Designing a nanobody against a RelE/ParE family toxin

The target is a toxin of the RelE/ParE family, from a type II toxin-antitoxin system of Aurantimicrobium. The site is a mostly helical surface, with strands and loops alongside, where hydrophobic and charged side chains sit close together.

The target sequence is: MTTTIPWIFYVSEVGRPVVQREIEKLKLDRYELVVFERVLLRLEAQDSTWHDSTYLGREIWEARIRLINRQVRVLYSMELEERIHLALLAAVKKTQKVPQQWITLALARRSSWRSRMDERD

The starting binder, a 125-residue nanobody, is: DVQLVESGGGLVQPGGSLRLSCAASGRYFESRNMGWFRQAPGKEREFVVAISATGKTSDAVSLEGRFTISRDNAKNTVYLQINSLRPEDTAVYYCASPRFNVSTDLDEEDEYYYWGQGTLVTVSS

Predicted complex (target, then binder):
Amino acid sequence: MTTTIPWIFYVSEVGRPVVQREIEKLKLDRYELVVFERVLLRLEAQDSTWHDSTYLGREIWEARIRLINRQVRVLYSMELEERIHLALLAAVKKTQKVPQQWITLALARRSSWRSRMDERD
Amino acid sequence: DVQLVESGGGLVQPGGSLRLSCAASGRYFESRNMGWFRQAPGKEREFVVAISATGKTSDAVSLEGRFTISRDNAKNTVYLQINSLRPEDTAVYYCASPRFNVSTDLDEEDEYYYWGQGTLVTVSS
Repeated sequence: MTTTIPWIFYVSEVGRPVVQREIEKLKLDRYELVVFERVLLRLEAQDSTWHDSTYLGREIWEARIRLINRQVRVLYSMELEERIHLALLAAVKKTQKVPQQWITLALARRSSWRSRMDERD
Repeated sequence: DVQLVESGGGLVQPGGSLRLSCAASGRYFESRNMGWFRQAPGKEREFVVAISATGKTSDAVSLEGRFTISRDNAKNTVYLQINSLRPEDTAVYYCASPRFNVSTDLDEEDEYYYWGQGTLVTVSS
């Protein structure tokens, strides 16, 4: 059976959609939005290449969205039981490497998410 | 995947009010943007109102604020409150949600991927 693995954007324990707010602050124009969505679609369909994502360790991945004038990163995990890409952080990359603070935040958000999923099950 | 089911349509008198519901299946409803569209007989489907996961709402200016959207994340449900109903509001009303929550153009039909079957609202003449 072939299924897509959809994207879900992390929401904090008090219900705040912090990742969606991070994306809104990027102020993507129409062309940038098309590129952003195209990368997410390729990852959903498992039709991506090493250009689209990189493993960062500790079950955190980096989706790479190359826009004309800037590079955007979405840090995410693959949550196998839920069958989703969980988007944990979105930001403009200004350096060659993903800052450790981003990975630390993504791990904290994932831990929070997983403990809430355990309570629901 | 997400399934959307509208309910609450029916026959109403002009000047009346009606509340439509859209039940969303699946998990993670609180992270979704949601919208309402409608299609009158012989016309193209048009935007009515939307609510983002961040709580921002937008509505079609031509509807003069008569349409109010709200959400209840605990019930996985979005509501459309229609006040001061007019015969020209007769239409099939659709609940919809984008595939990704990255768009800020919630009034654009092309941004929506999941669609309900629709619920008919008839305003008597």

Numbering runs sequentially along each chain, without an antibody scheme. Every structure and outcome here comes from computational prediction of the interface, and none is measured. Edits are always in the binder, and each mutant is compared with the parent, the best design up to that point.

We begin in CDR3 with S103N, at a serine that grazes the target's Leu33 and Glu37. Predicted affinity is essentially unchanged, so the parent stays. The asparagine rests against Leu33, but a closer contact there apparently counts for little.

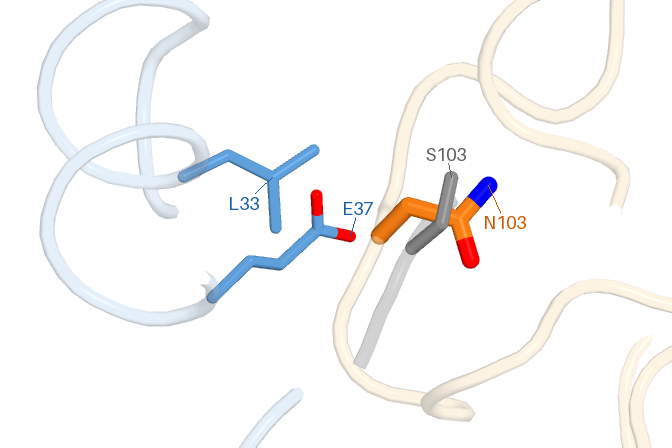
S103N near the target's Leu33 and Glu37, with the old side chain in gray, the new in orange and target residues in blue. Only one of the repeated predictions is pictured each time, with dashes for its possible hydrogen bonds; some don't hold up in repeat predictions, and the text doesn't count them.

In CDR1, S31G removes a side chain that brushes the target's Ile8, Phe9 and Val11. The mutant performs on a par with the parent in silico and is set aside. Glycine makes a backbone hydrogen bond to the target's Gln20, and the serine side chain seems dispensable.

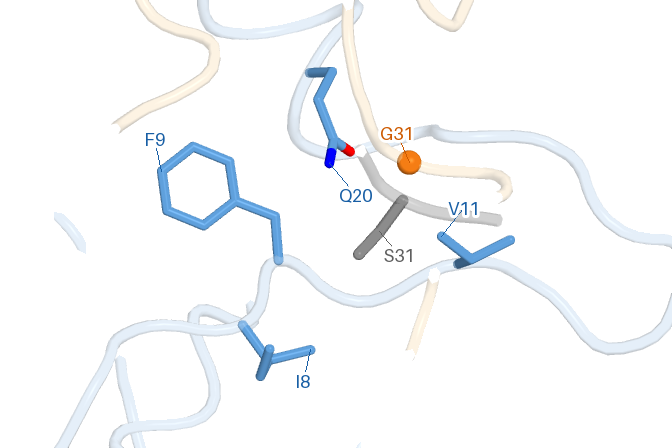
S31G with the target's Ile8, Phe9, Val11 and Gln20.

V102I alters a CDR3 valine nestled among the target's Phe9, Ile23, Leu33, Phe36 and Glu37. The modelled interface improves, and this becomes the parent. Isoleucine keeps the same neighbours, and its extra carbon probably fills this largely hydrophobic pocket more completely. Elsewhere, the binder's Ser31 gains a backbone hydrogen bond to Gln20, and its Thr54 meets the target's Glu24.

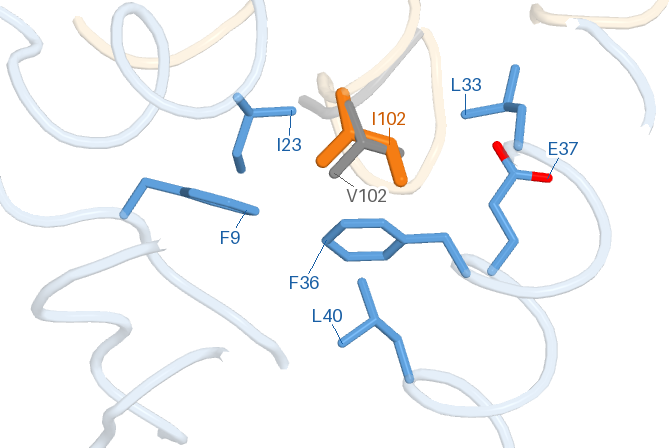
V102I among the target's Phe9, Ile23, Leu33, Phe36, Glu37 and Leu40.

R99L replaces a CDR3 arginine that lies against the target's Leu41 and forms a salt bridge with Glu44. The mutant is predicted to bind far worse and is dropped. No reliable binding pose emerges. Leucine offers hydrophobic surface but no charge, which suggests that the salt bridge matters.

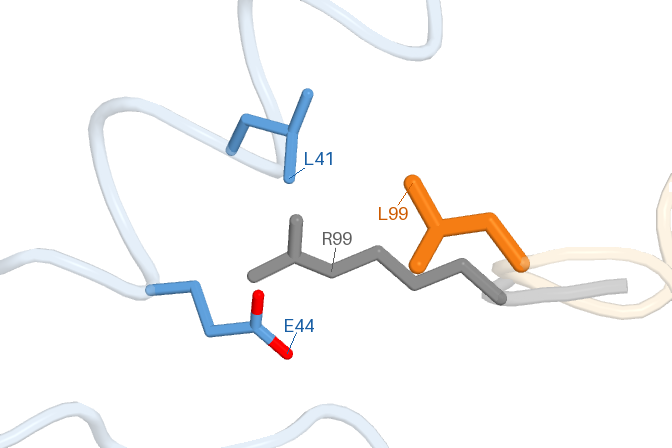
R99L beside the target's Leu41 and Glu44.

Next come E30N, A53T, F100L and E108N together. On the target, Glu30 touches Val11, Ala53 touches Pro17, Phe100 covers Trp7, Glu37, Leu40, Leu41 and Glu44, and Glu108 pairs with Arg30. The combination underperforms in silico, and we keep the parent. Thr53 gains a hydrogen bond to Gln20, but Asn30 loosens from Val11, Leu100 covers less, and the Arg30 salt bridge and Ser31's hydrogen bond disappear. Any of these could contribute.

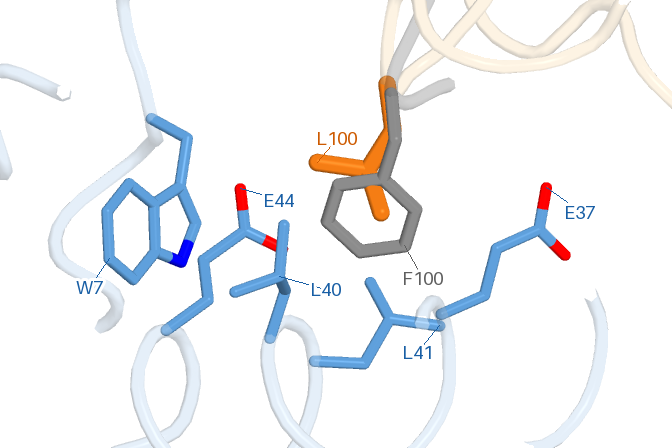
F100L with the target's Trp7, Glu37, Leu40, Leu41 and Glu44.

Y28M, N101K and T104Q span CDR1 and CDR3. Tyr28 sits against the target's Ile8, Ile84 and Trp113, the backbone of Asn101 bonds to Gln20, and Thr104 touches Glu24. The modelled interface deteriorates sharply, so the parent stands. With no trustworthy pose, we cannot tell whether the lost ring or the longer CDR3 side chains are responsible.

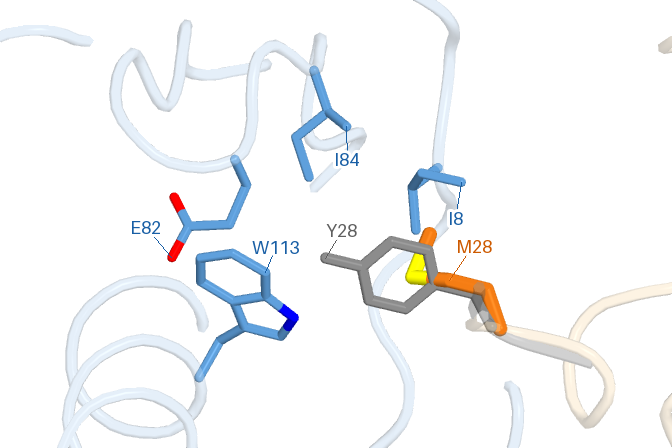
Y28M, laid onto the parent's pose, with the target's Ile8, Glu82, Ile84 and Trp113.

Now take S31M, T54S, N101R and T104R. Ser31 and Asn101 bond to the target's Gln20 through their backbones, and Thr104 touches Glu24. Thr54, in CDR2, lies against Pro17 and hydrogen bonds with Arg21 and Glu24. The set is expected to reduce affinity greatly and is discarded. Again the pose is uncertain. Both this mutant and the previous one enlarge positions 101 and 104, so crowding is a possible cause.

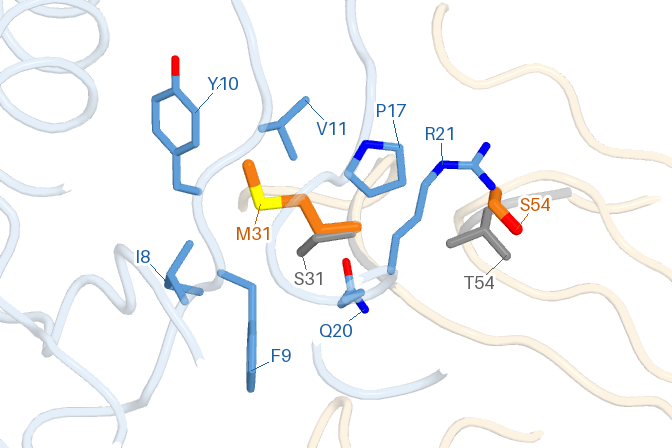
T54S and S31M, laid onto the parent's pose, near the target's Val11, Pro17, Gln20 and Arg21.

S31K acts alone on the serine whose backbone bonds to the target's Gln20. Predicted binding is about the same, and the parent remains. Lysine keeps that bond, reaches Pro17 and bonds to the backbone of Gly15, while the binder loses contacts with Trp113 and Val11, and Ala53 leaves Pro17. Gains and losses may cancel.

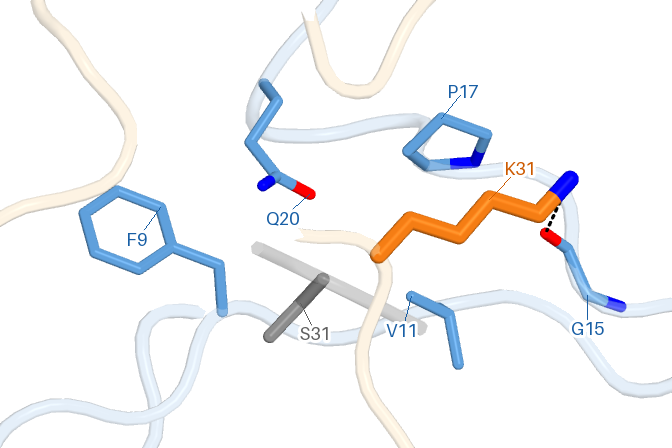
S31K with the target's Phe9, Val11, Gly15, Pro17 and Gln20.

F100L returns by itself, replacing the ring that spans the target's Trp7, Glu37, Leu40, Leu41 and Glu44. It outperforms the parent in silico and is carried forward. Leucine retains Glu37, Leu40 and Leu41. Having fewer contacts does not explain the gain, though a smaller hydrophobic group may sit more easily against the helix. The earlier setback with F100L therefore probably arose from its companion edits.

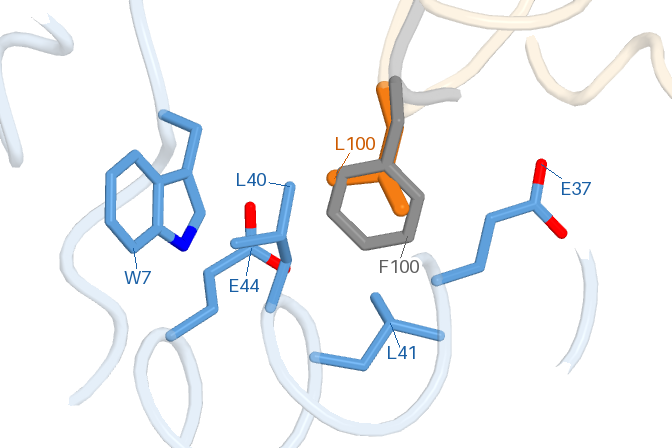
F100L against the target's Trp7, Glu37, Leu40, Leu41 and Glu44.

E30S, T54L, R99M and D105N touch all three loops. Glu30 contacts the target's Val11, Thr54 lies along Pro17, Gln20 and Arg21 and bonds to Glu24, and Arg99 and Asp105 form salt bridges with Glu44 and Arg30. The mutant is predicted to bind much worse, and we leave it. It finds no dependable pose. Losing Arg99 may be enough, given R99L, but other polar links go too.

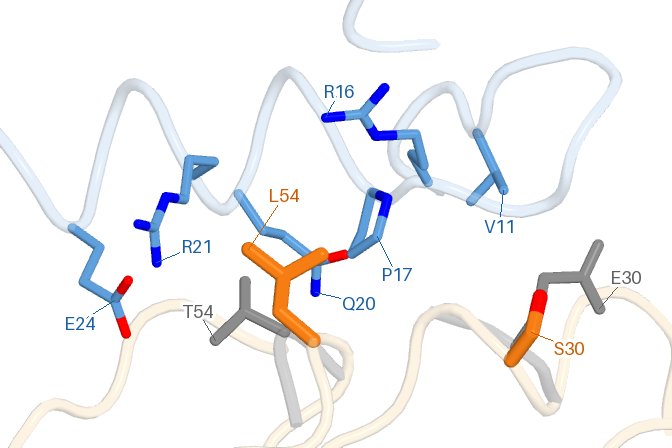
T54L and E30S, laid onto the parent's pose, near the target's Val11, Pro17, Gln20, Arg21 and Glu24.

Consider Y28V, K56R and E108D. Tyr28 rests on the target's Ile8, Ile84 and Trp113, while Lys56 and Glu108 only skim Glu24 and Arg30. These edits are expected to reduce affinity and are not kept. Val28 has no lasting contact, whereas the conservative swaps remain peripheral. Losing the ring is the likeliest cause, although it is not isolated.

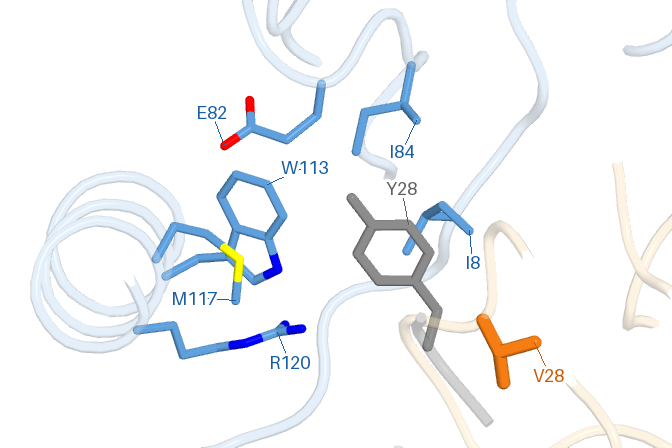
Y28V with the target's Ile8, Glu82, Ile84, Trp113, Met117 and Arg120.

L100E changes the leucine lying against the target's Glu37, Leu40 and Leu41. The mutant underperforms badly in silico, and leucine stays. The complex cannot be placed with confidence. A carboxylate presumably suits neither the hydrophobic leucines nor the nearby acids, Glu37 and Glu44.

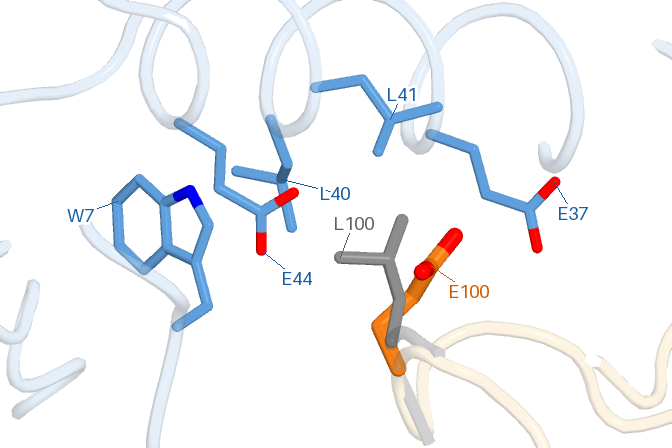
L100E, laid onto the parent's pose, with the target's Trp7, Glu37, Leu40, Leu41 and Glu44.

S58T, S103A, E108P and E111L arrive together. Ser58 has no regular partner, Ser103 and Glu108 graze the target's Leu33 and Arg30, and Glu111 sits near the like-charged Glu37. The set is expected to enhance affinity, and all four edits join the parent. Leu111 removes the like-charge pairing, Ala103 settles on Leu33, and Ile102 now reaches Leu40; Thr58 and Pro108 add no firm contact. Relief of repulsion is plausible, especially as S103N reached Leu33 without benefit, but no edit can claim the credit alone.

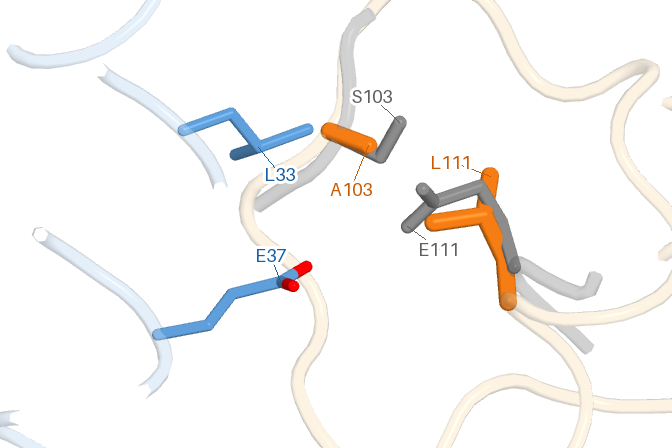
E111L and S103A beside the target's Leu33 and Glu37.

I102E edits the residue enclosed by the target's Phe9, Ile23, Leu33, Phe36, Glu37 and Leu40. The modelled interface deteriorates severely, so isoleucine is retained. Glutamate keeps most of those neighbours, but probably pays heavily for burying its charge beside Glu37.

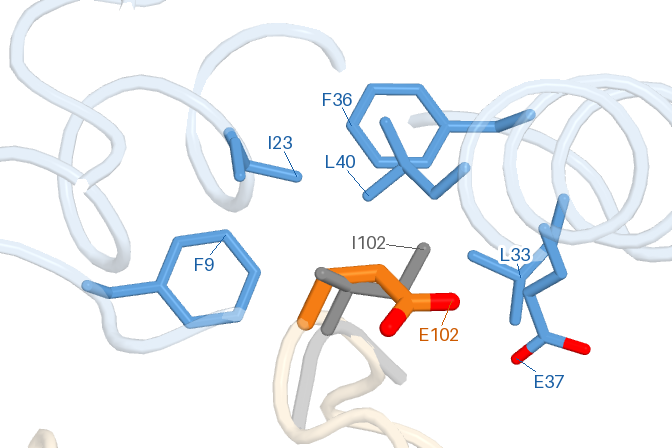
I102E among the target's Phe9, Ile23, Leu33, Phe36, Glu37 and Leu40.

In CDR2, S52A, K56T and T57I change residues with no persistent target contact in the parent. This mutant is predicted to bind better and becomes the parent. Thr56 hydrogen bonds to the target's Glu24, Ala52 brushes the same residue, and Ile57 remains out of contact. The new bond may explain the gain, though a change in loop shape could also help.

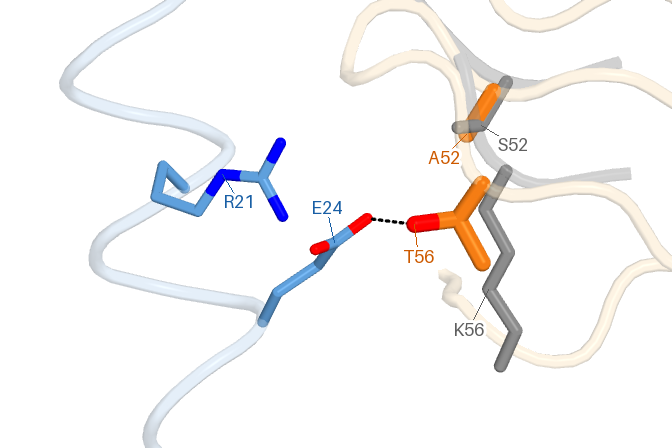
K56T and S52A near the target's Arg21 and Glu24.

L100E, I102Y and L111W all lie in CDR3. Leu100 contacts the target's Trp7, Glu37, Leu40 and Leu41, Ile102 fills the Phe9 pocket, and Leu111 skims Arg30, Leu33 and Glu37. The mutant falls far below the parent in silico and is dropped. Glu100 approaches the like-charged Glu44, Tyr102 loses Ile23 and Leu33, and Trp111 leans on Glu37. L100E was damaging alone, so the cost of the aromatics is unclear.

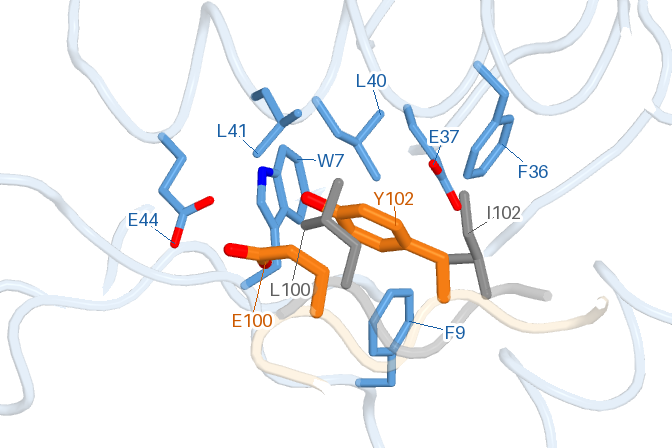
I102Y and L100E with the target's Trp7, Phe9, Phe36, Glu37, Leu40, Leu41 and Glu44.

The best design overall carries S52A, K56T, T57I, S58T, F100L, V102I, S103A, E108P and E111L. It has a confidently modelled interface and is predicted to bind far better than the start.

Its sequence is: DVQLVESGGGLVQPGGSLRLSCAASGRYFESRNMGWFRQAPGKEREFVVAIAATGTITDAVSLEGRFTISRDNAKNTVYLQINSLRPEDTAVYYCASPRLNIATDLDPEDLYYYWGQGTLVTVSS

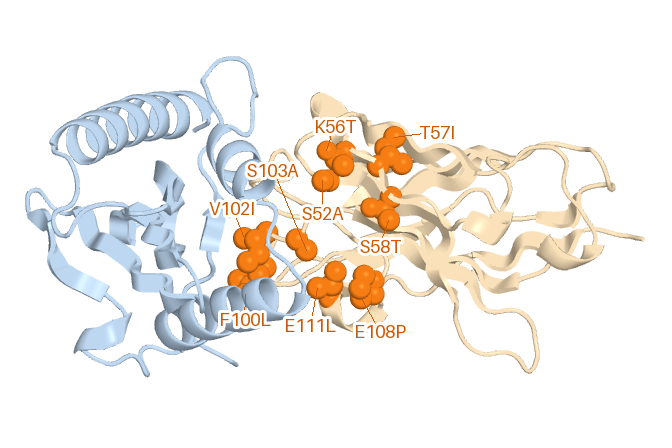
The final complex, with the target pale blue, the binder pale orange and side chains that differ from the start as orange spheres.

So what does this target want? The predictions favor a CDR3 with aliphatic side chains at its centre: isoleucine at 102 in the target's Phe9, Ile23, Leu33 and Phe36 pocket, and leucine at 100 against Leu40 and Leu41. Beside them, they favor Arg99 paired with the target's Glu44. With less certainty, they favor a ring at binder position 28 against Ile8, Ile84 and Trp113, small hydroxyl side chains at 54 and 56 bonding to Glu24, and an uncharged residue at 111. Positions 31 and 103 tolerate some variety. The predictions argue most clearly against acids at 100 or 102, close to the target's Glu37, and against giving up Arg99; long side chains at 101 and 104 are also suspect.